Nanobody design against a Lysobacter cupin

Target, cupin from Lysobacter: MSATVLRGAGYTAERAWGSTVVATFGDIEASVHWTDAGYPWHVNDGDELFVVLAGTVDMHWRRPGDPVQVATLEAGDLWSGKAGIEHRAVPRGQARVLVMETPFADTLVDAG

Starting nanobody, numbered sequentially along the chain, as is the target: EVQLVESGGGLVQAGGSLRLSCVASGITEISPRMAWYRQPPGNERDWVATIFGDKAKYADSVKGRFTVSRDNAKNTLYLQMNSLEPEDTATYYCWDKGNNIWGQGTLVTVSS

In silico complex, binder last:
């Protein structure tokens, strides 16, 4: 039984989208990621909350078959994606993000 | 150089079993979040199973037949595949989600 502090705005990893789990709530993981590269298009089997802690991230998302939507997220902005939404996060330079999601299924999809 | 290396694939008759291994090198420990994916010939990579800590989740198509496990002392992730079917034919990849590293894959062929 303990408490810990992670300074999310300074978190780094050896590879883009490397991460560490900071908390779990039942089946939901909260993890902090570092990245300097875009994530491939993918879809989750559950809902996702994506919170920018530092840096700028262009979030791209779509329903399958629909046009891509884009929003630029700054520190303090949140993106909430429902299960089945295809998405791809692209940082401008380096970014740190908190992701809350079920930890189980990421399915890569074509960018088509 | 950091690598995940899968092994244990091969040719097996329907109804048979295989155990795949995924051994990490070049890192001090595998993350608590590891997964198996598979890519059937001519198809996209599909999620198979995820382990985090002592919990596991499986794709519906493999529930009850496949078991994911880990040995942290050996930096190894395992996939026990029982009651194999021809539809299980694929290249199987391991993924260390926390370190964001993929293996090169091991081919499993299930003959009828």
């Amino acid at each position: 039984m303990s408490a810990t502090v992670l300074r999310g705005a300074g978190y780094t990893a050896e590879r883009a989208w490397g991460s560490t789990v900071v908390a779990t709530f039942g089946d939901i993981e909260a993890s902090v990621h570092w990245t300097d590269a875009g994530y491939p298009w993918h879809v989750n089997d559950g809902d996702e909350l994506f919170v920018v802690l530092a840096g700028t991230v262009d979030m791209h998302w779509r329903r399958p078959g629909d046009p891509v939507q884009v929003a630029t997220l700054e520190a303090g902005d949140l993106w909430s994606g429902k299960a089945g939404i295809e998405h791809r996060a692209v940082p401008r330079g380096q970014a740190r993000v908190l992701v809350m999601e079920t930890p189980f299924a990421d399915t890569l999809v074509d960018a088509g | 150089e950091v690598q995940l290396v899968e092994s244990g694939g091969g040719l097996v008759q329907a109804g048979g079993s295989l155990r795949l291994s995924c051994v990490a090198s070049g890192i001090t420990e595998i993350s608590p979040r590891m997964a198996w994916y598979r890519q059937p010939p001519g198809n996209e990579r599909d999620w198979v199973a995820t382990i985090f800590g002592d919990k596991a989740k499986y794709a519906d198509s493999v529930k009850g037949r496949f078991t994911v496990s880990r040995d942290n002392a050996k930096n190894t992730l395992y996939l026990q595949m029982n009651s194999l079917e021809p539809e299980d034919t694929a290249t199987y990849y391991c993924w260390d989600k926390g370190n964001n590293i993929w293996g090169q894959g091991t081919l499993v062929t299930v003959s009828s």

All structures and outcomes here are computed predictions, and none is measured in an experiment.

Round 1. R33P + T50N + F52Y + A56V edits CDR1 and CDR2 of the starting design, the first parent. Binder Arg33 forms a salt bridge with target Glu29, Thr50 hydrogen-bonds to the backbone of target Phe104, Phe52 rests on target Pro103, and Ala56 has no steady partner. The variant ranks far lower. It has no reliable pose, and no single edit can be blamed.

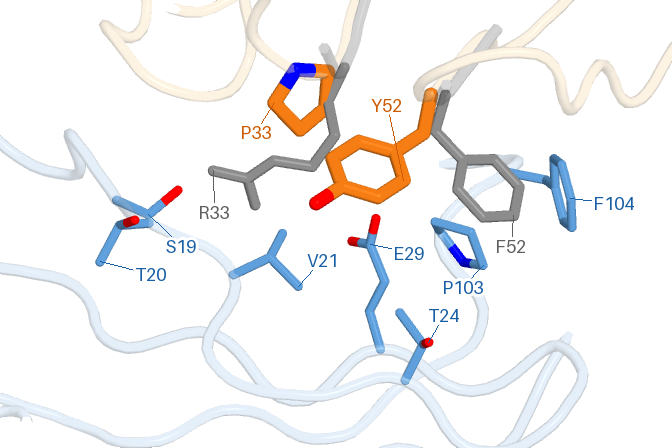
F52Y and R33P laid onto the parent's pose, with old side chains gray, new ones orange and target residues, including Glu29, Pro103 and Phe104, blue. Only one of the repeated predictions is pictured each time, with dashes for its possible hydrogen bonds; the discussion ignores those that don't recur across predictions.

Round 2. F52S + A56G + N99D + I101F revisits positions 52 and 56 and alters CDR3, where Asn99 grazes target Arg15 and Ile101 lies against it. Predicted affinity is lower. Ser52 trades contact with target Pro103 for a hydrogen bond to Glu29, while Phe101 stays on Arg15. Binder Thr50 loses its bond to target Phe104, and binder Lys57 its salt bridge to target Asp45, which suggests that CDR2 sits less well.

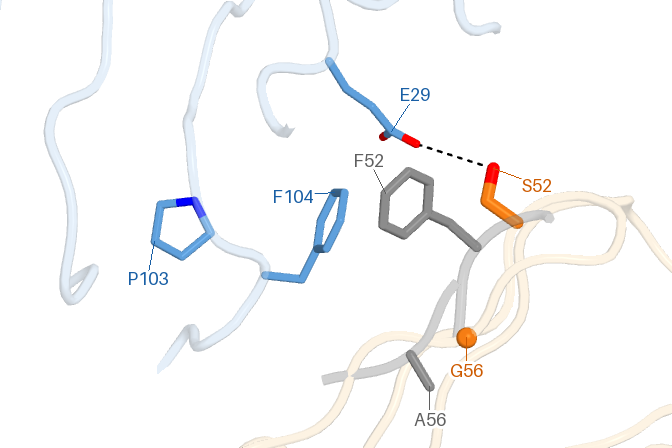
F52S and A56G near target Glu29, Pro103 and Phe104.

Round 3. R33K replaces the arginine paired with target Glu29 but keeps its charge. The modelled interface deteriorates. Lys33 turns to target Pro103, bonding to its backbone, and the salt bridge disappears. Framework Tyr37 and Trp47 also lose packing on target Asp106 and Ala105, respectively. Arginine's reach and broad guanidinium group probably matter beyond charge alone.

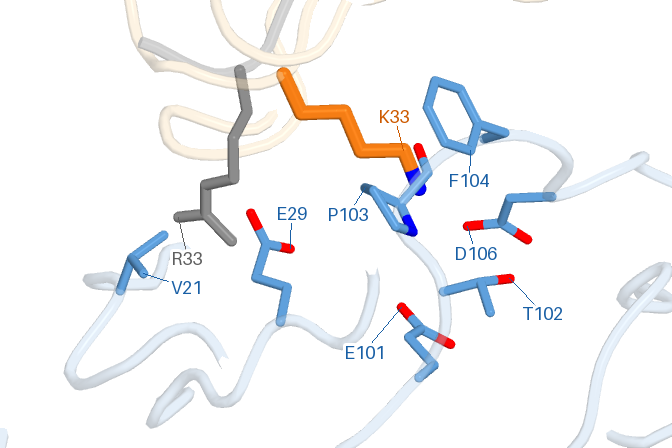
R33K near target Glu29, Glu101 and Pro103.

Round 4. R33F puts an aromatic ring in place of the same salt-bridging arginine. Predicted affinity is much lower, and the model cannot place the binder with confidence. A rigid, nonpolar ring is likely a poor neighbor for the carboxylate of target Glu29.

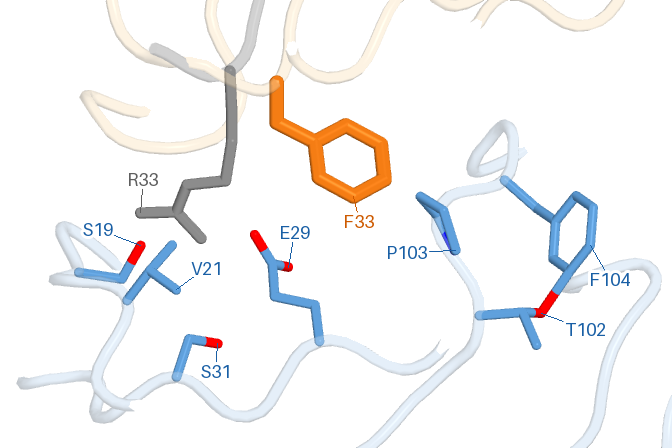
R33F near target Val21, Glu29 and Pro103.

Round 5. G98L adds a side chain in CDR3, where Gly98 makes a backbone-to-backbone hydrogen bond with target Ser19. The variant ranks far lower, with no dependable pose. A branched, hydrophobic group may fit badly beside this polar strand residue.

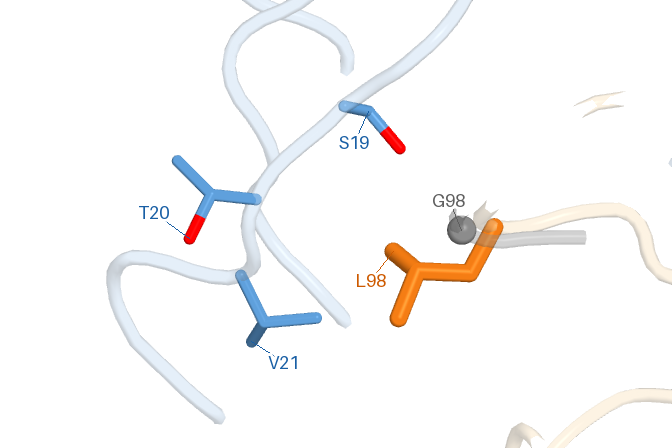
G98L near target Ser19, Thr20 and Val21.

Round 6. F52A removes the CDR2 ring that rests on target Pro103. The ranking is essentially unchanged, so the parent stays. Ala52 still reaches Pro103, suggesting that the phenyl ring adds little.

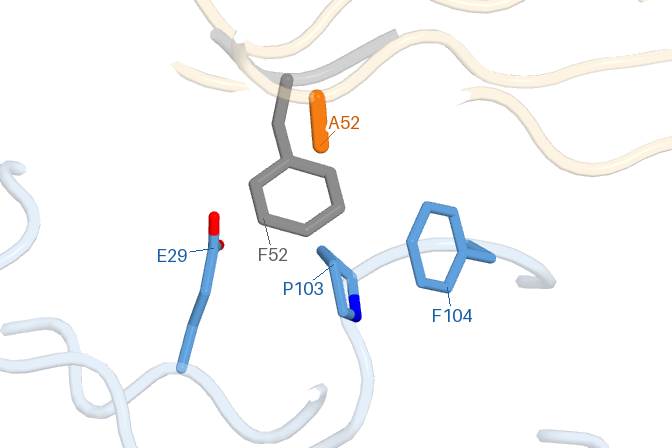
F52A near target Glu29, Pro103 and Phe104.

Round 7. F52Y + A56G + G98D + I101Y changes the binder residues on target Pro103, Ser19 and Arg15, along with the unengaged Ala56. The modelled interface deteriorates sharply. No trustworthy pose emerges, so the contacts cannot reveal which edit is responsible.

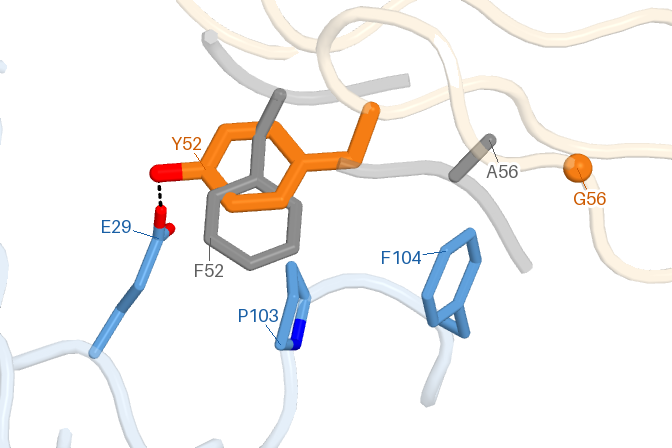
F52Y and A56G near target Glu29, Pro103 and Phe104.

Round 8. R33M + A56H + K57L + I101V alters Ala56, the Ile101 beside target Arg15, and two charged binder residues. Arg33 pairs with target Glu29, while Lys57 pairs with target Asp45 and leans on Phe104. Predicted affinity is much lower, and the pose is uncertain. Removing the positive partners of these acids is a plausible cause, though the edits are not separated.

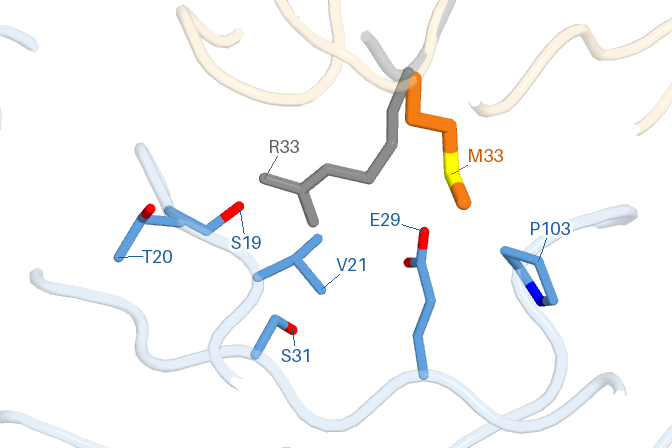
R33M laid onto the parent's pose, near target Val21, Glu29 and Pro103.

Round 9. G98N places an amide on the glycine whose backbone bonds to target Ser19. The variant ranks higher and becomes the parent. Asn98 keeps that bond, adds another to Ser19 and packs against it. Neighboring binder Lys97 gives up its salt bridge to target Asp106 and engages Ser19, Glu29 and Ser31. Asparagine is close to leucine in size, so its ability to hydrogen-bond probably explains the contrast with round 5.

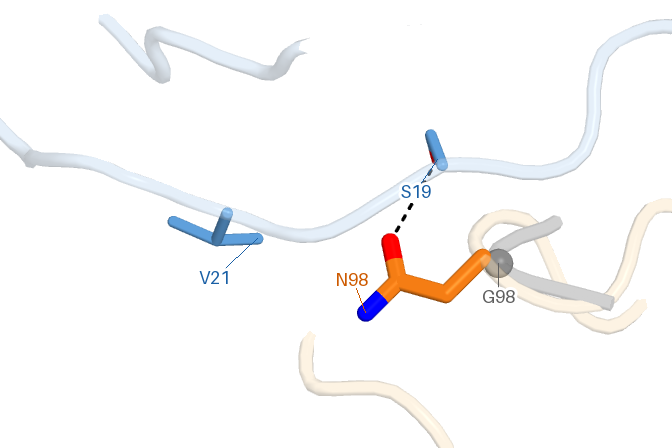
G98N near target Ser19 and Val21.

Round 10. P32S replaces a CDR1 proline that only brushes target Val21. Predicted affinity is lower. Ser32 hydrogen-bonds to target Glu29, but binder Lys97 leaves Glu29 and Ser19 for Glu101, and binder Trp47 loses packing on target Phe104. The new bond may come at the expense of more useful ones.

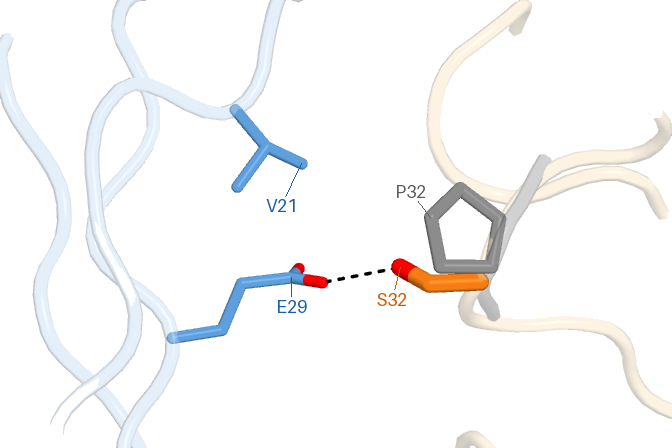
P32S near target Val21 and Glu29.

Round 11. T50V swaps a hydroxyl for a methyl on the CDR2 threonine that packs against target Phe104 and bonds to its backbone. The modelled interface deteriorates. Val50 keeps the packing without the bond, binder Trp47 loses packing on Phe104, and binder Lys97 releases target Glu29 and Ser31. Since valine matches threonine's shape, the missing hydroxyl is the likely cause.

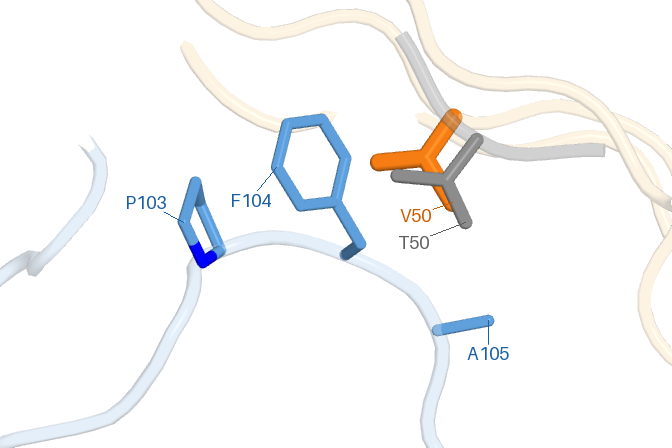
T50V near target Pro103, Phe104 and Ala105.

Round 12. T50L puts a larger side chain at the same contact with target Phe104. This variant ranks far lower. Leu50 touches Phe104 but cannot donate the hydrogen bond. Binder Trp47 again loses its packing there, and binder Lys97 shifts from target Ser19 and Ser31 toward Glu101. Extra bulk probably compounds the loss of the hydroxyl.

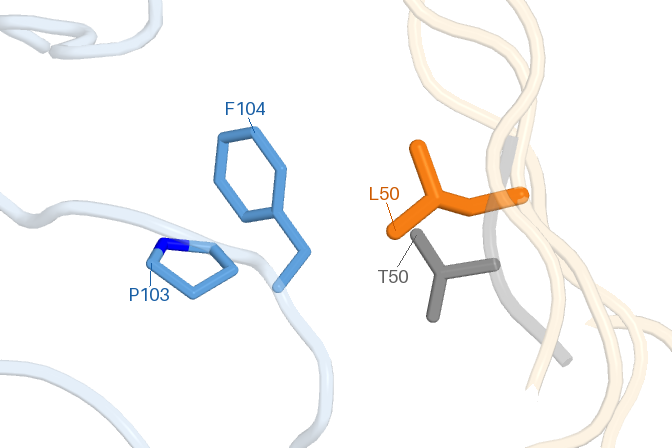
T50L near target Pro103 and Phe104.

Round 13. R33Q neutralizes the arginine, which in this parent bridges target Glu29 and Glu101 and lies against Pro103. Predicted affinity is lower. Gln33 retains only the packing, and binder Lys97 moves to Glu101, abandoning Ser19, Glu29 and Ser31. A neutral amide apparently cannot replace guanidinium at this acidic patch.

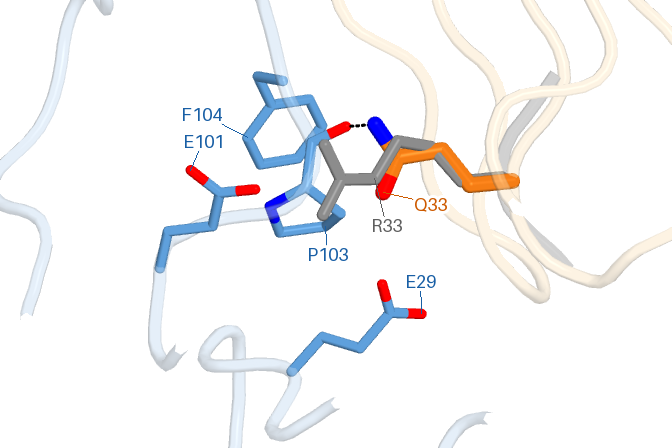
R33Q near target Glu29, Glu101 and Pro103.

Round 14. T50D + K97T + N98D + N99D edits Thr50, on target Phe104, and a stretch of CDR3. There, Lys97 engages target Ser19, Glu29, Ser31 and His33, Asn98 holds Ser19, and Asn99 has a backbone hydrogen bond with Arg15. The modelled interface deteriorates severely, leaving no credible pose. Adding negative charge against an acid-rich surface may contribute, but no edit is isolated.

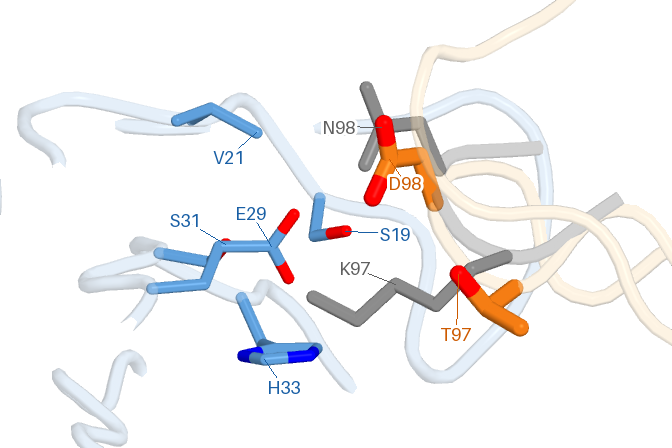
K97T and N98D laid onto the parent's pose, near target Ser19, Glu29, Ser31 and His33.

Round 15. K97G strips away the side chain that pairs with target Glu29 and hydrogen-bonds to Ser19, Ser31 and His33. The variant ranks far lower. Gly97 merely skims Ser19, and binder Asn98 no longer packs against that serine. The lysine appears to anchor CDR3 among the target's polar strand residues.

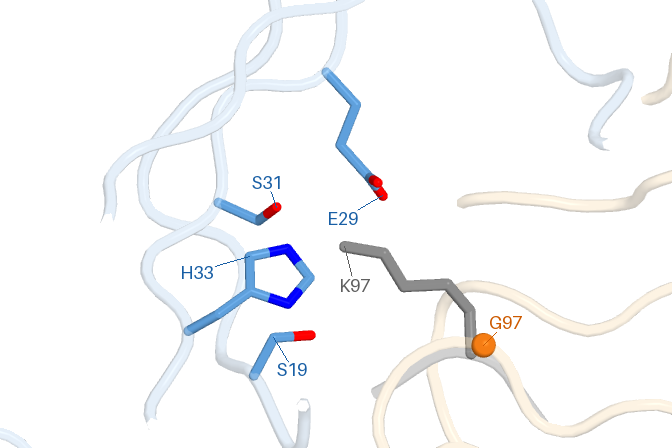
K97G near target Ser19, Glu29, Ser31 and His33.

Round 16. K55G removes a CDR2 lysine that forms a salt bridge with target Asp27 and lies along Phe104. Predicted affinity is much lower. Gly55 has no lasting contact, binder Phe52 comes off target Glu29, and binder Lys97 exchanges Ser19 and Glu29 for Glu101. Both the lysine's charged tip and its nonpolar stem probably help seat the loop.

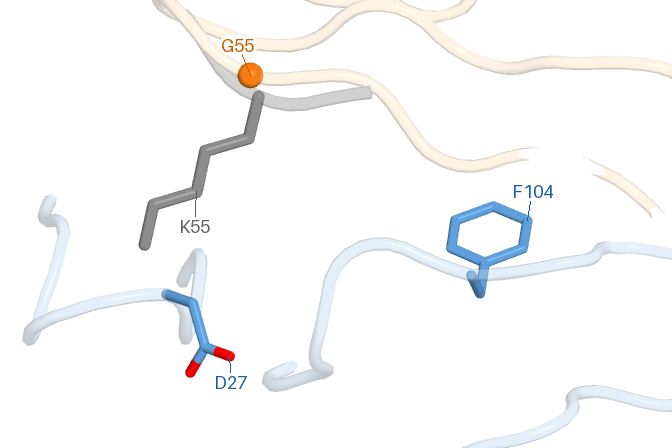
K55G near target Asp27 and Phe104.

Round 17. F52W enlarges the ring that now rests on target Thr24, Glu29 and Pro103. The modelled interface improves, and the edit is carried forward. Trp52 keeps those contacts, extends to Asp27 and Phe104, and hydrogen-bonds to Glu29. Binder Lys97 loses target Glu29 and Ser31, and binder Tyr37 its packing on target Asp106. Indole's wider face and NH donor seem to outweigh those losses, offering what neither alanine nor phenylalanine can.

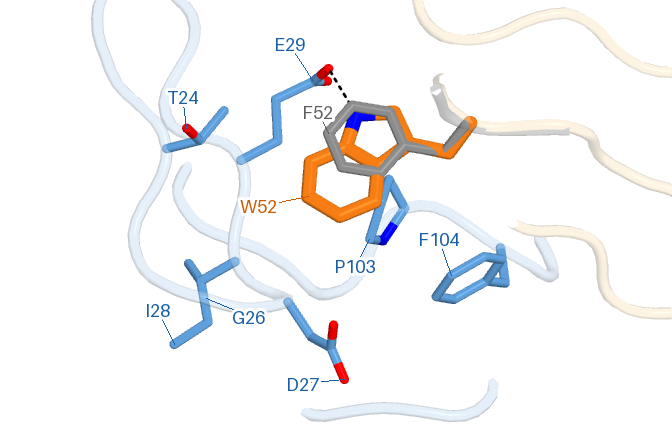
F52W near target Thr24, Asp27, Glu29, Pro103 and Phe104.

Round 18. P32N replaces the proline, here in faint contact with target Val21 and Glu29. The variant ranks about level, and the parent is retained. Asn32 finds no steady partner. Proline itself thus seems dispensable, and the drop in round 10 may be specific to serine or to that earlier parent.

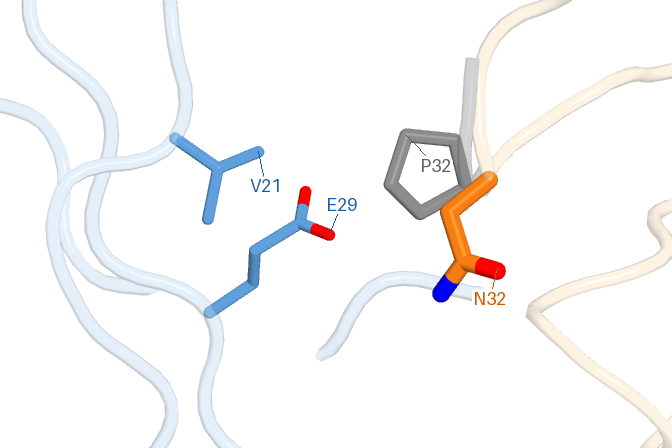
P32N near target Val21 and Glu29.

Round 19. I30L + P32L + A56T + N99Y spans all three CDRs. Ile30 has no steady contact, Pro32 and Ala56 lightly touch target Val21 and Phe104, respectively, and Asn99 has its backbone bond with target Arg15. Predicted affinity is higher, and all four edits are kept. Leu32 packs against Val21, Leu30 remains unengaged, and Thr56 and Tyr99 make only glancing contacts. Binder Trp52 reaches target Gly26, Trp47 regains its bond to the Phe104 backbone, and Lys97 recovers Glu29. The hydrophobic pairing with Val21 may help, but credit belongs to the set.

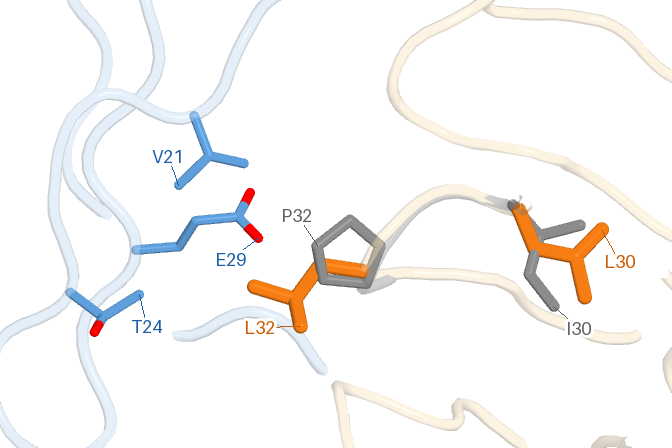
P32L and I30L near target Val21, Thr24 and Glu29.

The best design overall carries I30L + P32L + F52W + A56T + G98N + N99Y. It ranks far higher than the start and has a confidently predicted interface.

Final sequence: EVQLVESGGGLVQAGGSLRLSCVASGITELSLRMAWYRQPPGNERDWVATIWGDKTKYADSVKGRFTVSRDNAKNTLYLQMNSLEPEDTATYYCWDKNYNIWGQGTLVTVSS

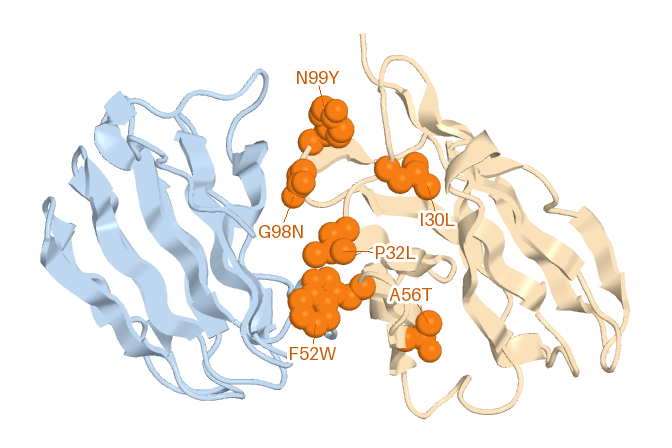
The whole final complex, with the target pale blue, the binder pale orange and side chains that differ from the start shown as orange spheres.

Against this target, the predictions favor positive side chains facing the acidic residues. Binder Arg33 pairs with target Glu29 and Glu101, and lysine, glutamine and phenylalanine all serve less well there. Binder Lys97 ties into target Ser19, Glu29, Ser31 and His33, and binder Lys55 meets target Asp27. Binder Lys57 pairs with target Asp45, although it is never edited alone.

Around target Pro103 and Phe104, the predictions favor packing combined with hydrogen bonding: a small hydroxyl-bearing threonine at binder position 50 and a broad tryptophan at 52. Framework Tyr37 and Trp47, both unedited, contact the same target loop and the adjoining Asp106. Beside target Ser19, binder position 98 does best with asparagine. Leucine at binder position 32 fits target Val21, with support only from a combined edit.

The predictions argue against removing the binder's interface charges, placing purely hydrophobic side chains at 33, 50 or 98, and loading CDR3 with acids, though that last warning rests on combined edits. A new hydrogen bond is not enough by itself, since several variants gain one, lose established contacts and rank lower.